# Substitutions in a minibinder against a Clostridia thioredoxin family protein

The target is a thioredoxin family protein from Clostridia.

Target sequence: MKGENEKLNLEETMKVKVTIVTLKEPCSACLILNNLVKEIMAKLQNEFNNLDIQYLELSSLAKVHEIEGLEVEKFPAIIVNDEQVTAGELPDINYLISAIEWGSERHE

Starting binder sequence: MEISEEEFEKLFNIAKEEFGEAFEKYFTKENFRALFDYFQKSSGAENKEELKAEFIEFVREAIEFLER

This is the structural model for those sequences.
Amino acid sequence: MKGENEKLNLEETMKVKVTIVTLKEPCSACLILNNLVKEIMAKLQNEFNNLDIQYLELSSLAKVHEIEGLEVEKFPAIIVNDEQVTAGELPDINYLISAIEWGSERHE
Amino acid sequence: MEISEEEFEKLFNIAKEEFGEAFEKYFTKENFRALFDYFQKSSGAENKEELKAEFIEFVREAIEFLER
Repeated sequence: MKGENEKLNLEETMKVKVTIVTLKEPCSACLILNNLVKEIMAKLQNEFNNLDIQYLELSSLAKVHEIEGLEVEKFPAIIVNDEQVTAGELPDINYLISAIEWGSERHE
Repeated sequence: MEISEEEFEKLFNIAKEEFGEAFEKYFTKENFRALFDYFQKSSGAENKEELKAEFIEFVREAIEFLER
């Protein structure tokens, strides 16, 4: 058994899905921002053991409607569960952490 | 709103001096410039000094987070 069933669990810590959406052909500044976002997410993943991080790279905007939680079509976009936190800006790291902490809590 | 090459160089050197080796771990002059240009287009800052201060604060917050 691969260790633990992370979702077994009426445990206090809920799994949080973080989706990072980027364009396949980003601008040069967008490439740099995408790399910084990756560094930030790697650090967050070391600090939170409940993150499921997905990177989605779009070849065109035709498929944006298929992305749950994407409300503003500016990239890079960061979506925590179903709440878009960042839309084509430098991320607010504290706000991102707060969204992850909220998602980590059980809600009834 | 534009800053000159000299103003940019001063900004880069301020960040380099303030954050030291941690800064160089994540930023080159080229990616610092690209991020600044990107920030400039999305910023609500009303003048160059506010713009530069807000960008440096972002850089500080990012480095402090990445280094903790």

Every structure and every change in binding described here comes from computation, not from measurement.

## F58Y and F65I

In the starting design, our baseline, binder Phe58 rests against target Leu36, Leu90 and Pro91, and binder Phe65 against target Ile40, Lys43, Leu44, Ile93 and Ile97. Together, the substitutions seem strongly unfavorable to predicted binding. The candidate cannot be placed reliably on the target. Isoleucine may be too small for that broad hydrophobic patch, though the hydroxyl added at position 58 could also contribute.

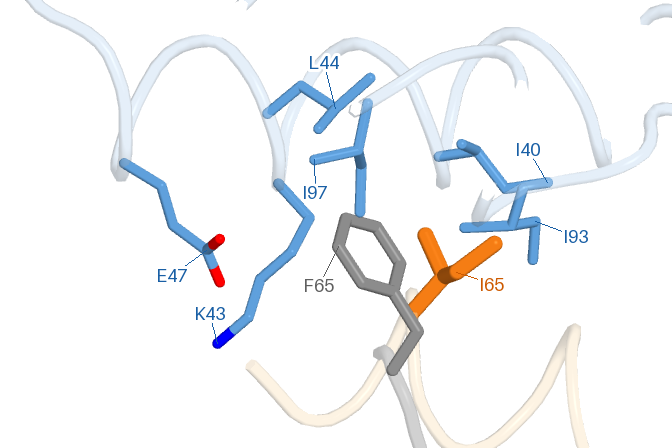
F65I, overlaid on the earlier design's pose, near target Ile40, Leu44 and Ile93, with the old side chain gray, the new one orange and target residues blue. Throughout, dashed lines are the polar contacts of just the one model drawn; the text goes by what most predictions agree on, which may be fewer bonds.

## A34V and A45I

Binder Ala34 touches target Ala29 and Ile32, while Ala45 sits in a loop without steady target contact. With both substitutions in place, the target is predicted to be engaged far better, and this candidate becomes the baseline. Val34 keeps the same partners, Ile45 makes no lasting contact, and binder Tyr38 gains target Leu90. Valine plausibly fills the space against the target helix more snugly, although its effect is not isolated.

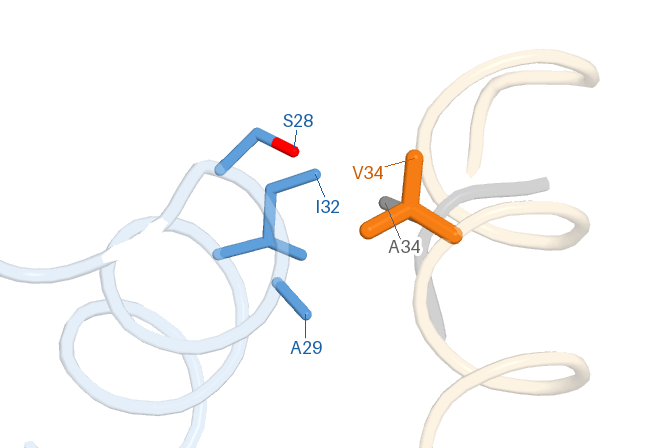
A34V beside target Ser28, Ala29 and Ile32.

## Y38S and E61G

Binder Tyr38 contacts target Ala29, Leu33, Gly88, Glu89 and Leu90 and hydrogen-bonds to the Gly88 backbone. Binder Glu61 lies near the like-charged target Asp92. Judged against the baseline, this candidate's predicted hold is far looser. Ser38 only grazes Leu33 and Gly88, Gly61 has no steady partner, and binder Phe39 and Phe55 lose Leu90. Removing the ring and putting glycine in a helix probably outweigh any relief from charge repulsion.

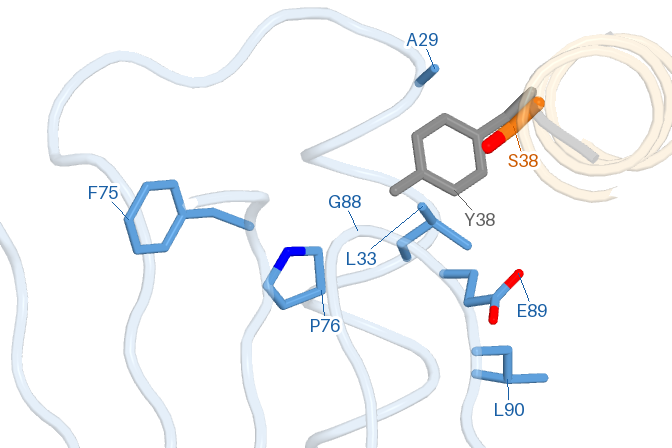
Y38S with target Ala29, Leu33 and Gly88 to Leu90.

## Y38W and A62I

Binder Tyr38 bridges the target's Ala29 helix and Gly88 loop, whereas Ala62 just brushes target Ile93. The pair appears unfavorable to binding in the prediction. Trp38 keeps target Ala29, Leu33 and Glu89 but lacks the Gly88 hydrogen bond. Ile62 reaches target Leu36 and Leu90, while binder Phe39 and Phe55 lose Leu90. The missing hydroxyl suggests that a large ring alone does not replace tyrosine.

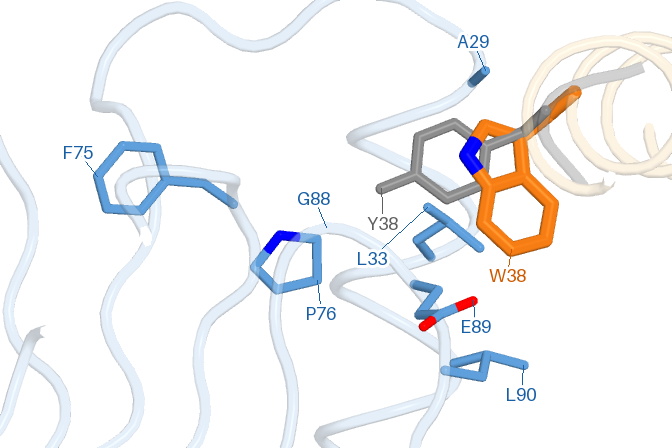
Y38W with target Ala29, Leu33, Gly88 and Glu89.

## F39E and L66V

Binder Phe39 leans on target Leu90, and binder Leu66 on target Glu39 and Ile40. With these substitutions, the modelled target is engaged about as well as before, and the baseline stays. Val66 retains both partners. The binder's new Glu39 hydrogen-bonds to the Leu90 backbone but approaches the like-charged target Glu89, so gain and cost may cancel.

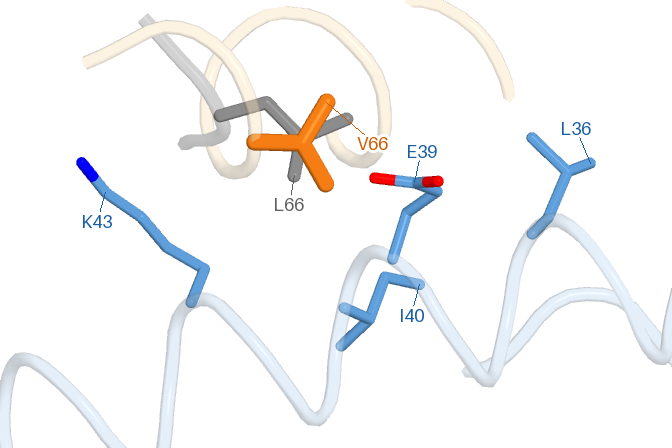
L66V near target Leu36, Glu39, Ile40 and Lys43.

## S42Q and L66F

Binder Ser42 touches target Glu89, and binder Leu66 lies against the target helix at Glu39 and Ile40. Compared with the baseline, the computed hold is much looser. No dependable binding arrangement emerges. Since valine was tolerated at position 66, a rigid ring may be too bulky there, but the longer Gln42 could also be responsible.

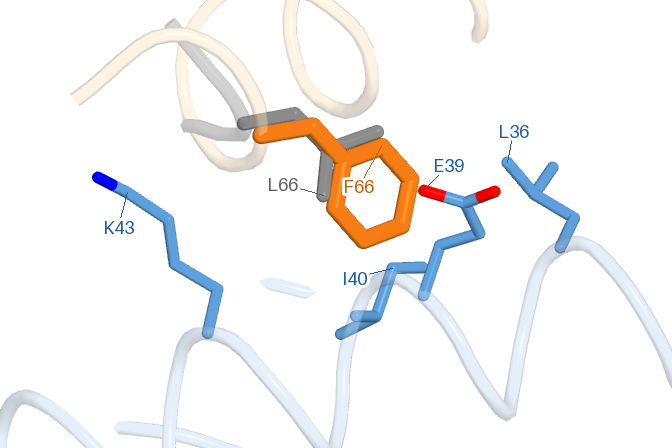
L66F, overlaid on the earlier design's pose, near target Glu39 and Ile40.

## L35F and F65L

Binder Leu35 meets target Ile32 and Leu33, while Phe65 covers the patch around target Ile40 and Ile93. These substitutions seem highly unfavorable to predicted binding. The binder's position becomes uncertain. Both residues stay hydrophobic, so shape is the likelier issue: crowding at position 35, too little coverage at 65, or both.

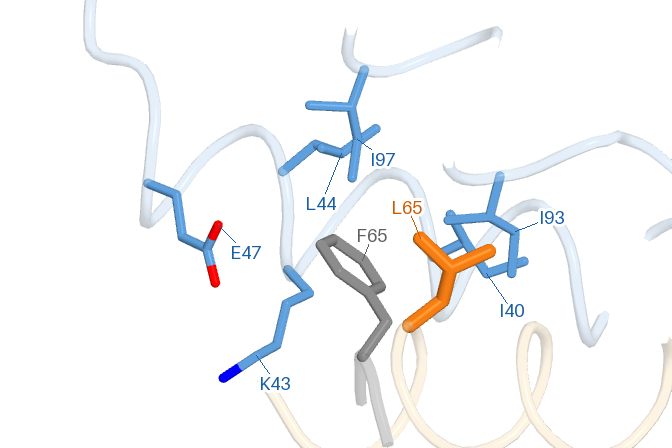
F65L, overlaid on the earlier design's pose, among target Ile40, Leu44, Ile93 and Ile97.

## L35M and R68L

Binder Leu35 sits against target Ile32 and Leu33. The terminal Arg68 forms a salt bridge with target Glu47 and a backbone hydrogen bond to target Lys43. With both replaced, the target is expected to be engaged far worse. The model finds no trustworthy placement. Leucine cannot form the salt bridge, and flexible methionine may fit less firmly at position 35.

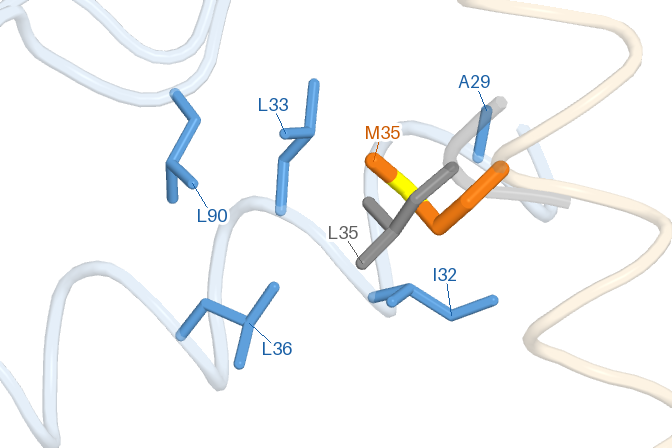
L35M near target Ile32, Leu33, Leu36 and Leu90.

## K41E and F58K

Binder Lys41 has no steady target partner, and Phe58 contacts target Leu36, Leu90 and Pro91. Judged against the baseline, the predicted hold is firmer, so both substitutions carry forward. Glu41 stays off the interface, and Lys58 only skims target Glu89 and Leu90. Binder Tyr26 and Phe27 now reach target Leu36 and Val34 gains target Ser28, while Tyr38 and Phe39 lose Leu90. The binder may settle differently without the ring, and lysine may suit the acidic loop, though no salt bridge appears.

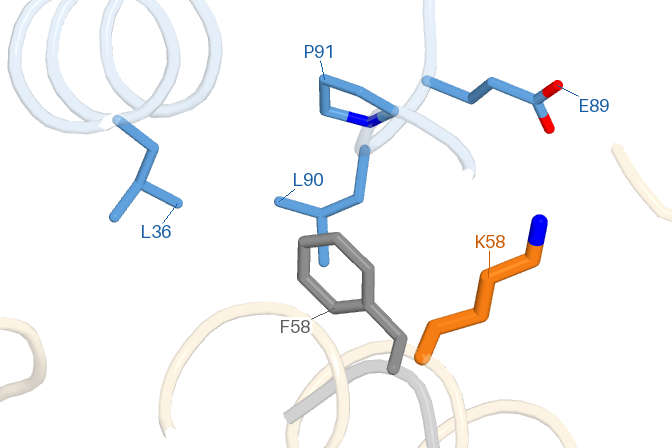
F58K with target Leu36, Glu89, Leu90 and Pro91.

## Y38V and R68Y

Binder Tyr38 now rests on target Ala29 and Leu33, and Arg68 still pairs with target Glu47. In the model, the substitutions appear very unfavorable to binding. Val38 touches only target Glu89. Tyr68 keeps the backbone bond to target Lys43 and lies against Lys43 and Glu47, but without a salt bridge. Losing both the ring at 38 and the charge at 68 probably explains the drop.

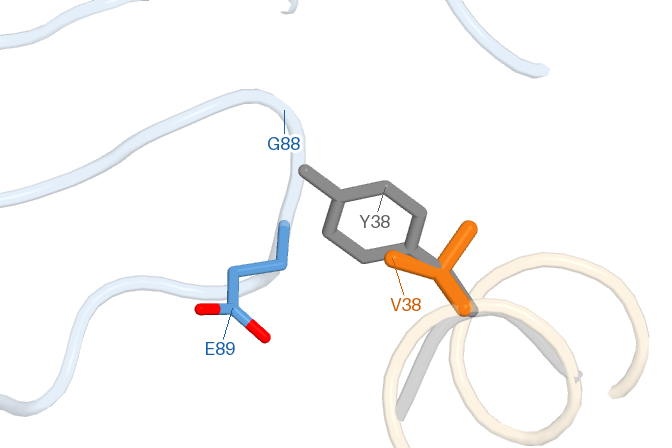
Y38V near target Gly88 and Glu89, with the old binder overlaid on the new pose.

## F65K and L66Y

Binder Phe65 spans target Ile40, Lys43, Leu44, Glu47, Ile93 and Ile97, next to Leu66 on target Glu39 and Ile40. With this pair in place, predicted engagement is far worse. The candidate has no reliable docked position. A charge on a largely hydrophobic patch is likely costly, and tyrosine again brings a ring to position 66.

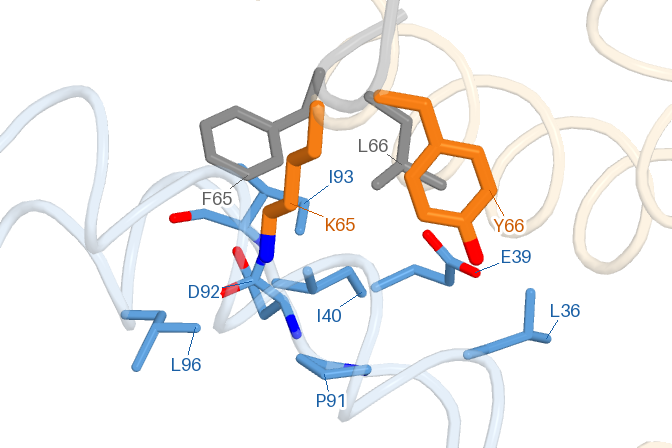
F65K and L66Y, overlaid on the earlier design's pose, near target Leu36, Glu39, Ile40 and Ile93.

## E61Y and A62D

Binder Glu61 is close to target Asp92, and Ala62 lightly touches target Leu90 and Ile93. Relative to the baseline, the modelled hold is far looser. Tyr61 contacts target Ile93 and hydrogen-bonds to target Asn94, while Asp62 presses on Ile93. Binder Tyr38 loses target Ala29. A carboxylate against a hydrophobic surface may cost more than the new hydrogen bond returns.

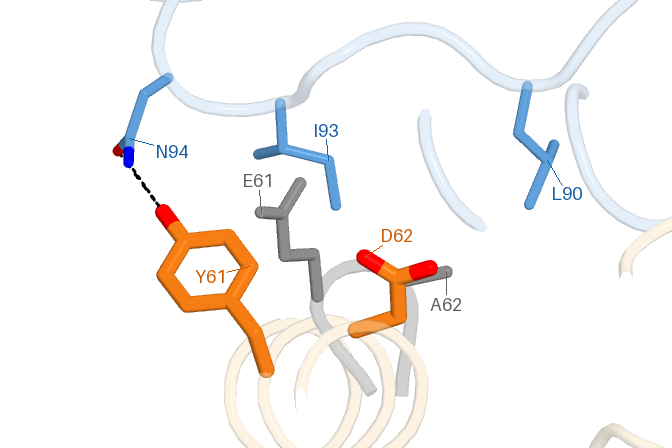
E61Y and A62D with target Leu90, Ile93 and Asn94.

## N31V and L66Y

Binder Asn31 touches target Ile32, and Leu66 meets target Glu39 and Ile40. The combination seems strongly unfavorable to computed binding. Its placement on the target is unresolved. Every candidate with a ring at position 66 has behaved this way, which suggests crowding, although Val31 cannot be ruled out.

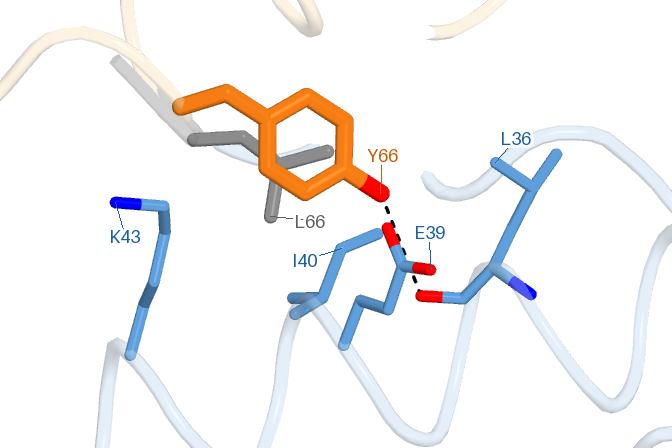
L66Y near target Leu36, Glu39, Ile40 and Lys43.

## N31I and V59A

Binder Asn31 lies beside target Ile32, and Val59 makes glancing contact with target Leu90. With these substitutions, the target is predicted to be engaged much worse. Both new residues keep the same partners, but binder Phe27 loses target Leu36 and Val34 loses target Ser28, while Lys58 gains a hydrogen bond to the Leu90 backbone. These modest shifts do not explain so large a drop.

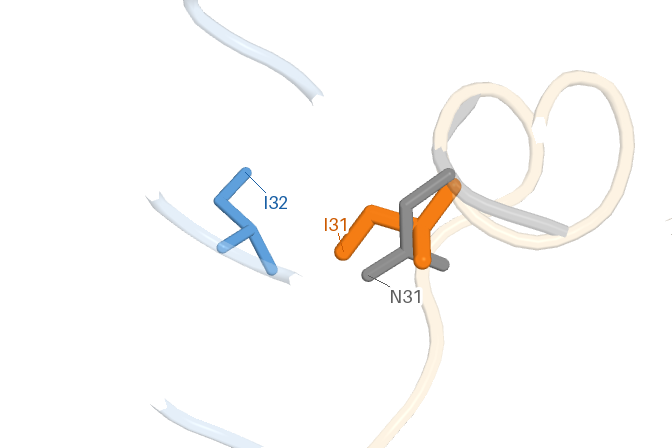
N31I beside target Ile32, with the old binder overlaid on the new pose.

## V34N and F65V

Binder Val34 contacts target Ser28, Ala29 and Ile32, and Phe65 covers the patch from target Ile40 to Ile97. Against the baseline, the expected hold is far looser. Asn34 retains only Ile32. Val65 keeps target Ile40, Leu44 and Ile93 but no longer reaches Lys43, Glu47 or Ile97. Thinner hydrophobic coverage at both sites is the likely cause.

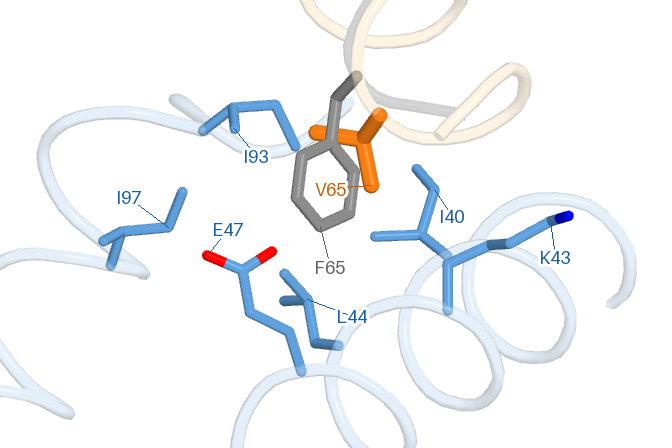
F65V with target Ile40, Lys43, Leu44, Glu47, Ile93 and Ile97.

## I14K and A62I

Binder Ile14, in the first helix, has no steady target contact, and Ala62 only brushes target Leu90 and Ile93. The pair seems favorable to predicted binding and joins the baseline. Lys14 stays off the interface, while Ile62 sits fully against Leu90 and Ile93. Binder Tyr38 gains target Gly88 and Phe55 gains Leu90, though Tyr26 loses target Leu36. Isoleucine plausibly fills a hydrophobic gap. The earlier setback with A62I may reflect Y38W or the Phe58 then present, but no candidate tests it alone.

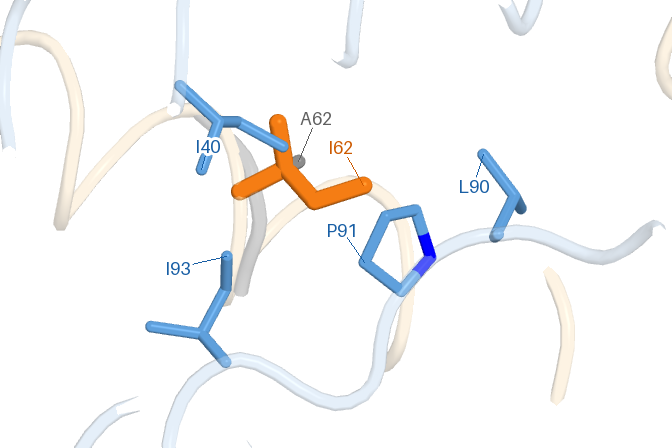
A62I near target Ile40, Leu90, Pro91 and Ile93.

## F27V and N31W

Binder Phe27, in a loop, touches target Leu36, and Asn31 touches target Ile32. With both substitutions in place, modelled engagement is worse. Val27 loses steady contact, while Trp31 reaches both Ile32 and Leu36. Binder Leu35 loses target Leu33, and Tyr38 loses its hydrogen bond to target Gly88. The bulky indole may push this binder helix out of position.

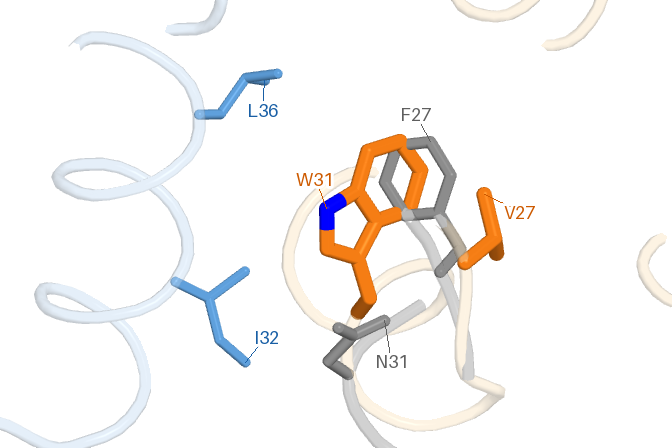
N31W and F27V beside target Ile32 and Leu36.

## F27Y and N31F

Binder Phe27 and Asn31 face neighboring turns of a target helix, at Leu36 and Ile32. Judged against the baseline, the predicted hold is far looser. Tyr27 only grazes Leu36, and Phe31 keeps Ile32. Binder Val34 loses target Ser28 and Leu35 loses target Leu33. As with the other hydrophobic replacements of Asn31, the added side chain may disturb the fit nearby.

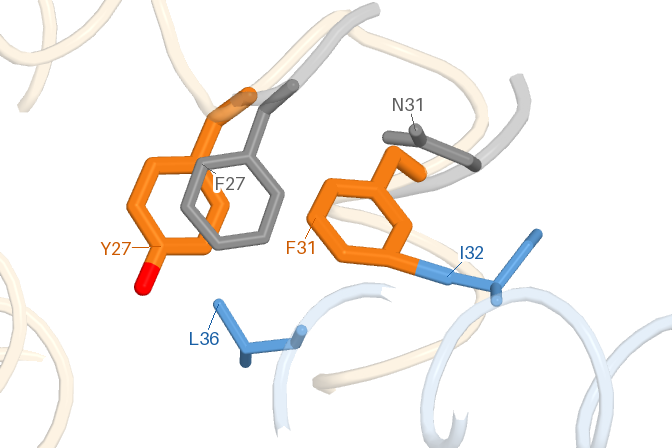
N31F and F27Y beside target Ile32 and Leu36.

## The resulting design

The best design comes from the I14K and A62I candidate and also carries A34V, K41E, A45I and F58K. It is predicted to bind far better than the starting design, with a confidently modelled interface.

Final binder sequence: MEISEEEFEKLFNKAKEEFGEAFEKYFTKENFRVLFDYFQESSGIENKEELKAEFIEKVREIIEFLER

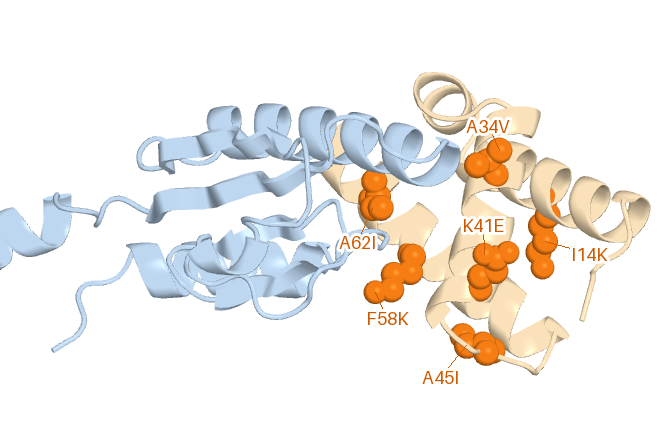
The whole final complex, with the target pale blue, the binder pale orange and side chains that differ from the start as orange spheres.

## What this target wants from a binder

The predictions favor hydrophobic side chains of closely matched size, though all substitutions came in pairs, so individual preferences are inferences. Against target Ser28, Ala29, Ile32 and Leu33, they favor valine at binder position 34 and leucine at 35. Tyrosine at 38 links this helix to the target Gly88 backbone. Binder Phe27 covers target Leu36, and Asn31 is preferred to every hydrophobic replacement tried.

Around target Leu90 and Ile93, the favored arrangement is binder Phe55 and Ile62, with lysine acceptable at 58. Binder position 65 calls for phenylalanine across target Ile40, Leu44, Ile93 and Ile97. Position 66 suits leucine or valine, and Arg68 supplies a salt bridge to target Glu47.

The predictions argue against rings at binder position 66, smaller or charged residues at 65, an acid at 62, and giving up Tyr38 or Arg68. Binder Glu61 remains near target Asp92, but neither candidate that removed this like-charge pairing improved predicted binding.